Interviewer: What is the target, and what is its binding site like?

Designer: It is a CbiX protein from Halobacteroidaceae, or possibly one domain of it. The site spans helices, strand residues and loops, and is rich in acidic side chains. All structures and outcomes here are computed predictions, untested by experiment.

Interviewer: The target sequence is: MKTGVIILGHGSKAEESNQAFHEFCQMTEESLNYDLVTGCALQFAEPRLNDAVADAVEVGMERLIVVPLFLFPGNHVQKDVPKALDKLKEEYTDVEFIYADHIGSDDRLTEIVADRIKEVV

The starting design, a 68-residue minibinder, is: NEEEAKDYRRRIRQLRDRIRYYAARAEDDDSEEALREYLRLKAELRRILREFREALEEMDAEAALASQ

Predicted structure:
Amino acid sequence: MKTGVIILGHGSKAEESNQAFHEFCQMTEESLNYDLVTGCALQFAEPRLNDAVADAVEVGMERLIVVPLFLFPGNHVQKDVPKALDKLKEEYTDVEFIYADHIGSDDRLTEIVADRIKEVV
Amino acid sequence: NEEEAKDYRRRIRQLRDRIRYYAARAEDDDSEEALREYLRLKAELRRILREFREALEEMDAEAALASQ
Repeated sequence: MKTGVIILGHGSKAEESNQAFHEFCQMTEESLNYDLVTGCALQFAEPRLNDAVADAVEVGMERLIVVPLFLFPGNHVQKDVPKALDKLKEEYTDVEFIYADHIGSDDRLTEIVADRIKEVV
Repeated sequence: NEEEAKDYRRRIRQLRDRIRYYAARAEDDDSEEALREYLRLKAELRRILREFREALEEMDAEAALASQ
């Protein structure tokens, strides 16, 4: 089953933020073994969620795993993205959409924080 | 093959970086030239996406034959 991964961030008008996000998406793609891994934005920057989905369908993806790159579950994670996905499911009835959990509290995140502290002490 | 798929993914990523750059320039600078380049790159992306689809279908066909 052809499976794509869509990593969804907020997007920014600050291009440095968008570039950092897409560099992270590239690192993530290189660590995975899926047919397509694409970063997209909810707002402000291209590609948007609907653009990323349309492109993935054009490549022939049959399943799309949407990963919200948010640390904590605000309104975007709990309401806005599920609504957008519901509309996309109606438009692309041949594609399975799976909405993954947000990043959340994870021991690996606490280790990253510890490393950042060590870098300045 | 896997190297071919990796090359398509890299080309798509590079195209998307350029598309994002020219979309911002077209809007912020009200630049007709940036808008034209944006549209050209979007068309090129669609073509590359179709080529990648064909490559993935060929890989599936080869895998199916190998399992016979």

Each trial is compared with the reference, the best design so far. The first puts glutamine in place of Arg20 on binder helix 1, which salt-bridges target Glu15 and hydrogen-bonds to target His22. Does the binder hold on any differently?

Designer: Yes, it is predicted to lose much of its hold. Gln20 hydrogen-bonds to Glu15 and rests against target Ala45, but the His22 contact goes, as do polar links from binder Arg13 and Lys42. This spot probably needs arginine's charge and reach.

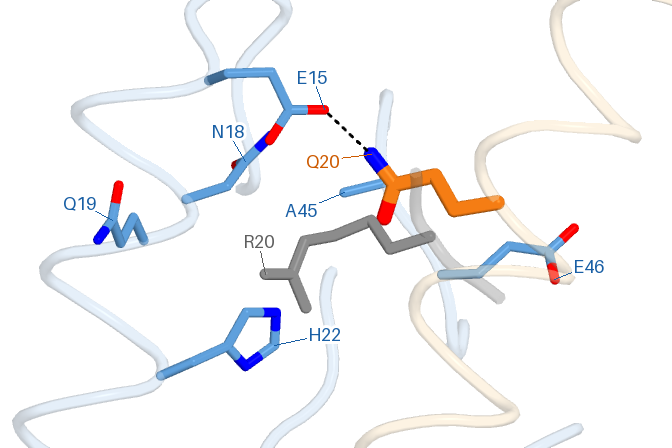
Glutamine in place of binder Arg20 near target Glu15, His22 and Ala45, with the old side chain gray, the new one orange and target residues blue. Throughout, dashed lines are the polar contacts of just the one model drawn; the text goes by what most predictions agree on, which may be fewer bonds.

Interviewer: Next come glutamine in place of Asp17, which has no steady target contact, and lysine in place of Arg53 on helix 2, which hydrogen-bonds to target Glu58's backbone and touches target Val59. Better, worse or the same?

Designer: Worse, by prediction. Gln17 gains a hydrogen bond to target Gln19, while Lys53 lies against target Val59 and Gly60 without the backbone bond. That loss may be responsible, though the substitutions aren't separated.

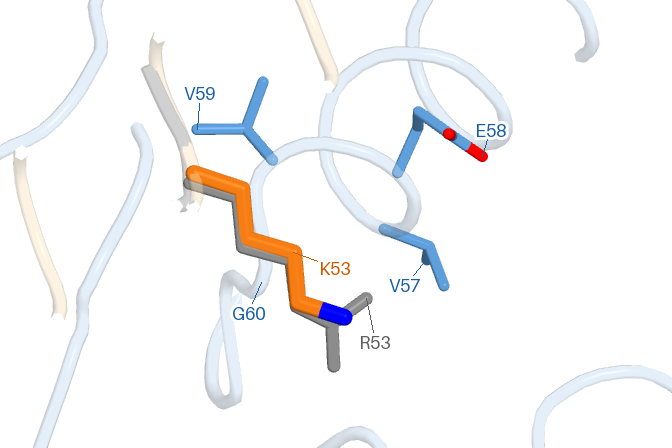
Lysine in place of binder Arg53, beside target Glu58, Val59 and Gly60.

Interviewer: Take arginine in place of Leu49, which nestles against target Asp55, Glu58 and Val59, with isoleucine in place of Glu57, also on helix 2 but without a steady partner. Should this pair be avoided?

Designer: Yes, predicted binding drops sharply, and no reliable binding arrangement emerges. Arginine may spoil leucine's snug fit despite the nearby acids, but Ile57 could contribute.

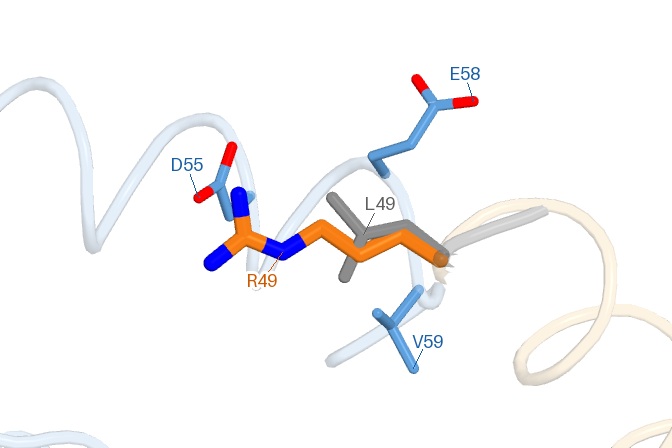
Arginine in place of binder Leu49, overlaid on the earlier pose by target Asp55, Glu58 and Val59.

Interviewer: On helix 1, Arg9 salt-bridges target Glu29 and hydrogen-bonds to target Asp35's backbone. Where does glutamate in place of Arg9 stand?

Designer: Far behind the reference in predicted binding, with the binder's placement uncertain. A negative charge here would probably be repelled by those acids.

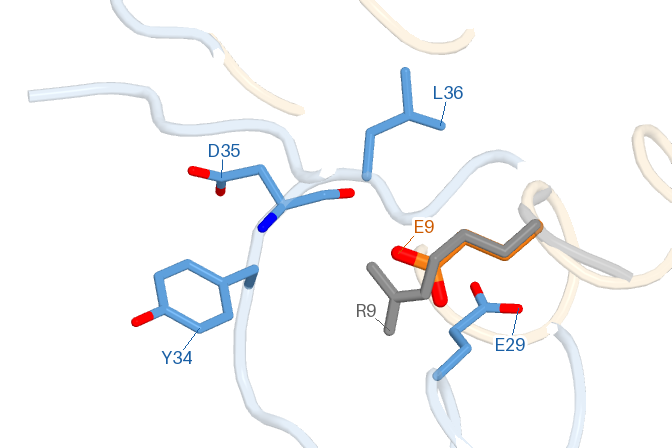
Glutamate in place of binder Arg9, overlaid on the earlier pose by target Glu29 and Asp35.

Interviewer: Binder Arg13, a turn along, salt-bridges target Glu29 and both touches and hydrogen-bonds to target Gln26. Might lysine in place of Arg13 bind more poorly?

Designer: Yes, poorer binding is expected. Lysine keeps the salt bridge and packing but loses the hydrogen bond, and binder Arg50 and Leu56 also lose interactions. Charge alone seems insufficient, perhaps because arginine's broad tip can serve both partners.

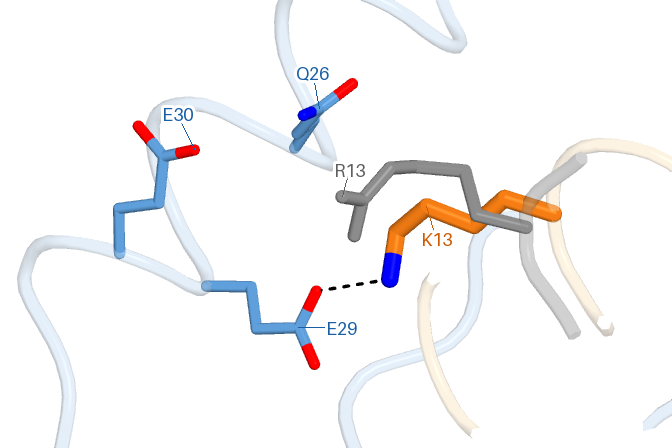
Lysine in place of binder Arg13, beside target Gln26 and Glu29.

Interviewer: With methionine in place of Arg53, the residue bonding to target Glu58's backbone, does the hold change?

Designer: Yes, the modelled hold weakens greatly, and the binder has no clear position. Methionine offers a greasy chain but cannot donate that hydrogen bond, which suggests the polar tip matters.

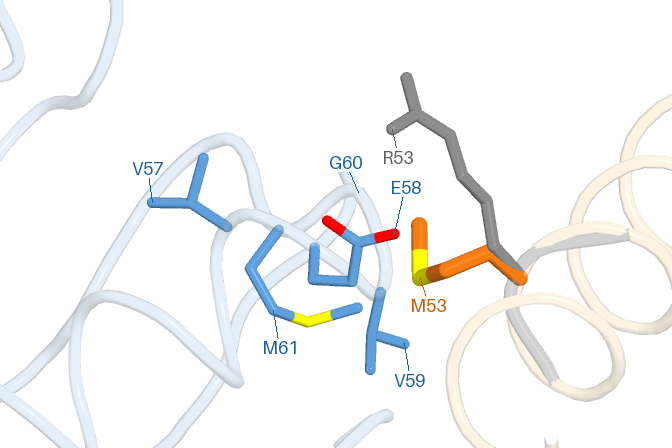
Methionine in place of binder Arg53, overlaid on the earlier pose by target Glu58 and Val59.

Interviewer: Consider methionine in place of Arg13, the partner of target Gln26 and Glu29, plus serine in place of the unengaged Glu57. Is that better, worse or the same?

Designer: Far worse in the prediction, with no trustworthy arrangement. Losing Arg13's polar interactions is a plausible cause, though Ser57's share is unknown.

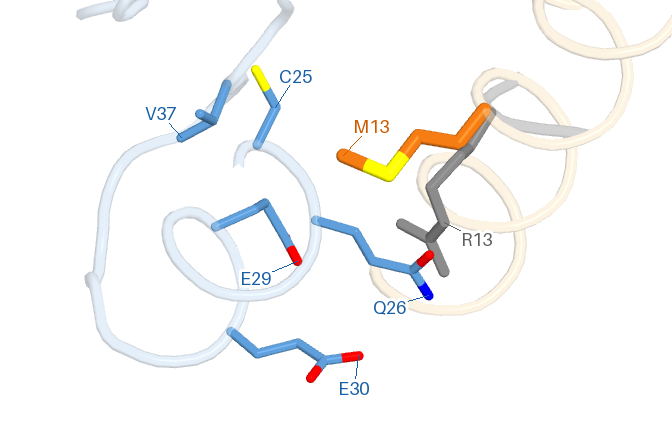
Methionine in place of binder Arg13, with target Gln26 and Glu29.

Interviewer: Should we avoid lysine in place of Asp17, which lacks a steady partner, together with lysine in place of Arg53, which meets target Glu58 and Val59?

Designer: Yes, computed binding drops. Lys17 finds no lasting contact, and Lys53 again misses the backbone bond. Binder Arg20 gains contact with target Glu46, while binder Arg13 loses its hydrogen bond. Both Lys53 pairs fall behind, which casts suspicion on it without isolating it.

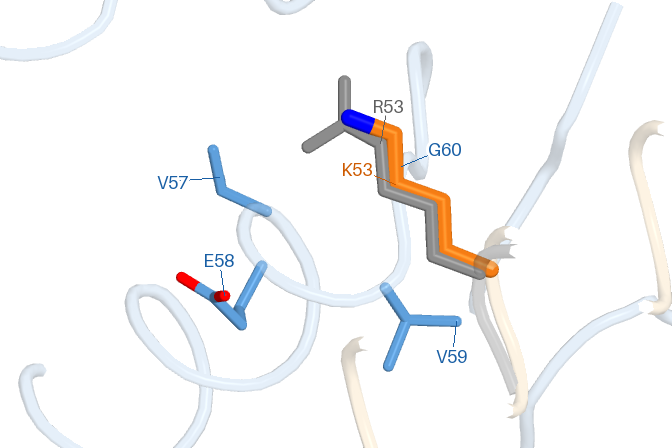
Lysine in place of binder Arg53, near target Glu58, Val59 and Gly60.

Interviewer: Where does threonine in place of Arg20, the partner of target Glu15 and His22, stand against the reference?

Designer: Far behind, as modelled, and its contacts can't be read reliably. Threonine is uncharged and probably too short to span those residues.

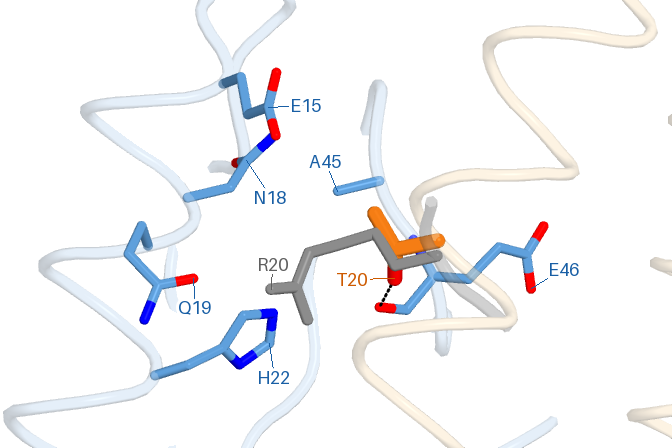
Threonine in place of binder Arg20, with target Glu15 and His22.

Interviewer: On helix 2, take methionine in place of Lys42, which salt-bridges target Glu46, and histidine in place of Leu56, which leans on target Lys2. Might binding be poorer?

Designer: Yes, much poorer binding is expected, with no settled placement. The removed charge, a polar ring replacing leucine, or both could be responsible.

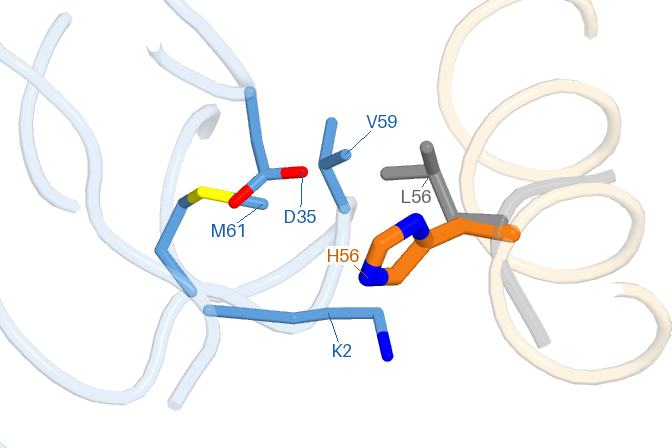
Histidine in place of binder Leu56, overlaid on the earlier pose by target Lys2 and Met61.

Interviewer: With just isoleucine in place of Leu56, against that same target Lys2, does the binder hold differently?

Designer: Yes, it is predicted to lose hold. Isoleucine still touches Lys2, so the contacts don't explain it. Its lower preference for helices might play a part.

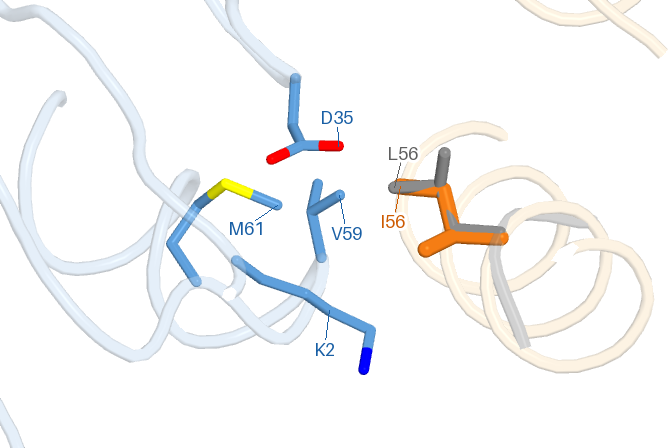
Isoleucine in place of binder Leu56, beside target Lys2 and Met61.

Interviewer: Is lysine in place of Arg20, at target Glu15 and His22, better, worse or the same?

Designer: Far worse by prediction, with no dependable binding position despite the retained charge. Taken with glutamine and threonine, this suggests a need for arginine's flat guanidinium group, which can hydrogen-bond in several directions.

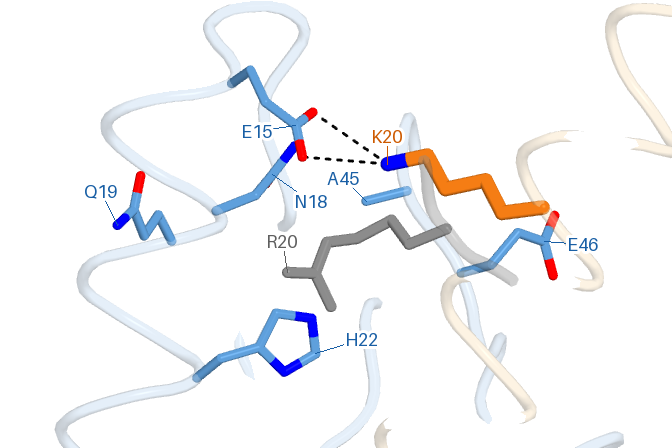
Lysine in place of binder Arg20, with target Glu15 and His22.

Interviewer: Now take lysine in place of Arg9, which engages target Glu29 and Asp35, and leucine in place of Arg16 on helix 1, which hydrogen-bonds to target Thr38 and salt-bridges target Asp55. Should these be avoided?

Designer: No, they boost predicted binding, and both enter the reference. Lys9 touches Glu29 and hydrogen-bonds to target Tyr34's backbone. Leu16 only grazes Thr38 and Asp55, and binder Lys42 loses its salt bridge. These contacts don't explain the gain, and neither substitution can be credited alone.

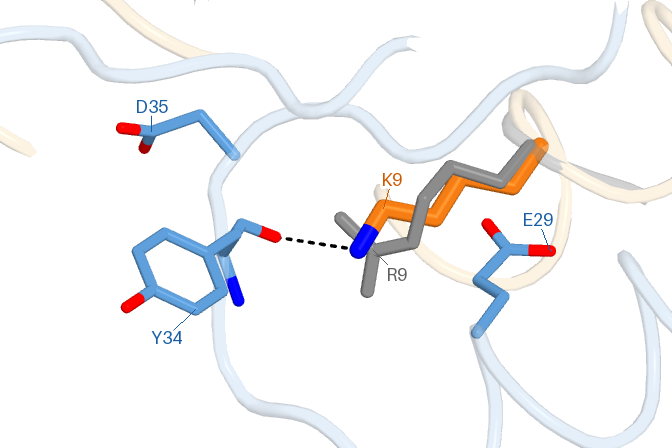
Lysine in place of binder Arg9, beside target Glu29, Tyr34 and Asp35.

Interviewer: Where do we stand with threonine in place of Arg13, at target Gln26 and Glu29, and asparagine in place of Arg50 on helix 2, which salt-bridges target Glu58?

Designer: Far behind the new reference in modelled binding, with the arrangement unresolved. These shorter, neutral residues probably forfeit salt bridges on both helices, though their separate costs are unknown.

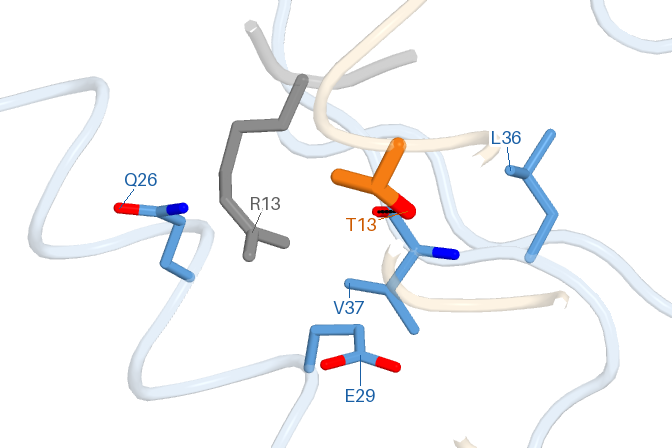
Threonine in place of binder Arg13, with target Gln26 and Glu29.

Interviewer: Binder Met59, late in helix 2, has no steady target contact. Might arginine in place of Met59 bind more poorly?

Designer: No, it is expected to bind better, and it joins the reference. Arg59 forms a salt bridge with target Asp35, so the gain likely comes from pairing a long, positive side chain with that loop acid.

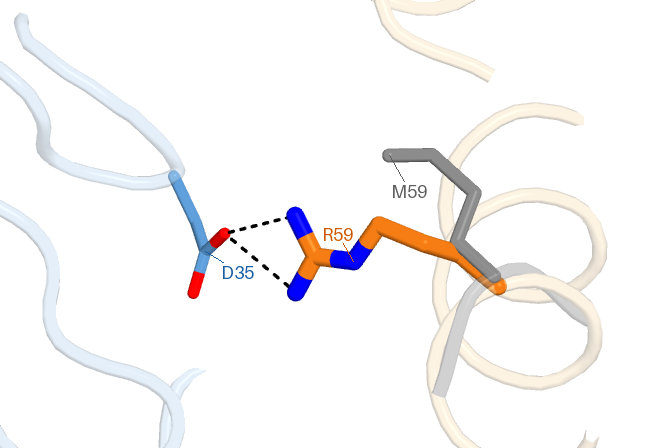
Arginine in place of binder Met59, beside target Asp35.

Interviewer: On helix 2, take histidine in place of Leu45, which just brushes target Asp55, and arginine in place of Leu49, which sits against target Asp55, Glu58 and Val59. Does the hold change?

Designer: Yes, the predicted hold is far weaker, and the binder sits differently. His45 meets target Ala54 and hydrogen-bonds to Glu58, while Arg49 bonds to target Glu91 and Tyr92. New contacts need not mean improvement. Both Arg49 pairs fare badly, suggesting that leucine helps seat the helix, though neither isolates it.

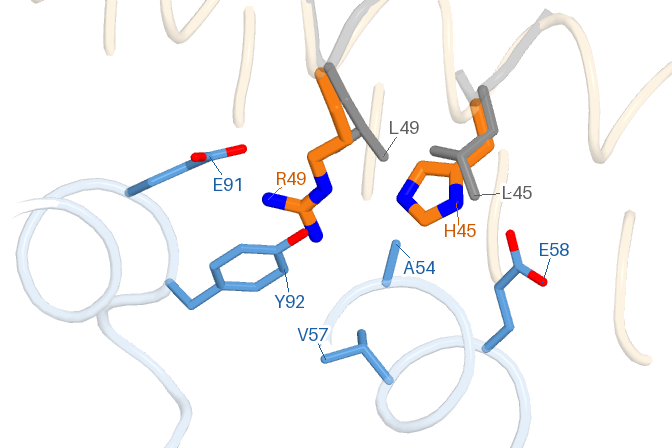
Arginine in place of binder Leu49 and histidine in place of Leu45, with the old binder overlaid on the new pose by target Ala54, Glu58, Glu91 and Tyr92.

Interviewer: Which design is best overall?

Designer: The one carrying Lys9, Leu16 and Arg59. It is predicted to bind far better than the start, with a confidently modelled interface. Its sequence is: NEEEAKDYKRRIRQLLDRIRYYAARAEDDDSEEALREYLRLKAELRRILREFREALEERDAEAALASQ

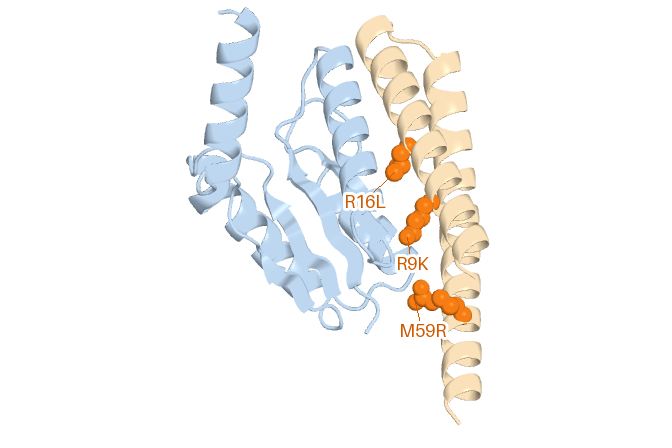
The whole final complex, with the target pale blue, the binder pale orange and side chains that differ from the start as orange spheres.

Interviewer: What does this target want from a binder?

Designer: The predictions favor arginines that combine charge with hydrogen bonding, alongside a small hydrophobic patch. On binder helix 1, that means Arg13 for target Gln26 and Glu29, and Arg20 for target Glu15, Gln19 and His22, with Lys9 and Leu16 favored as a pair.

On helix 2, Leu49 and Phe52 cover target Val59, Arg50 and Arg53 take the side chain and backbone of target Glu58, and Arg59 reaches target Asp35. Binder Tyr38 and Asp60 bond to target Glu46 and Lys2 respectively, though no trial tests them.

The predictions disfavor an acid at binder position 9, isoleucine at 56, methionine at 53, and probably lysine at 53 or arginine at 49. They also argue against replacing Arg13 or Arg20, even with lysine.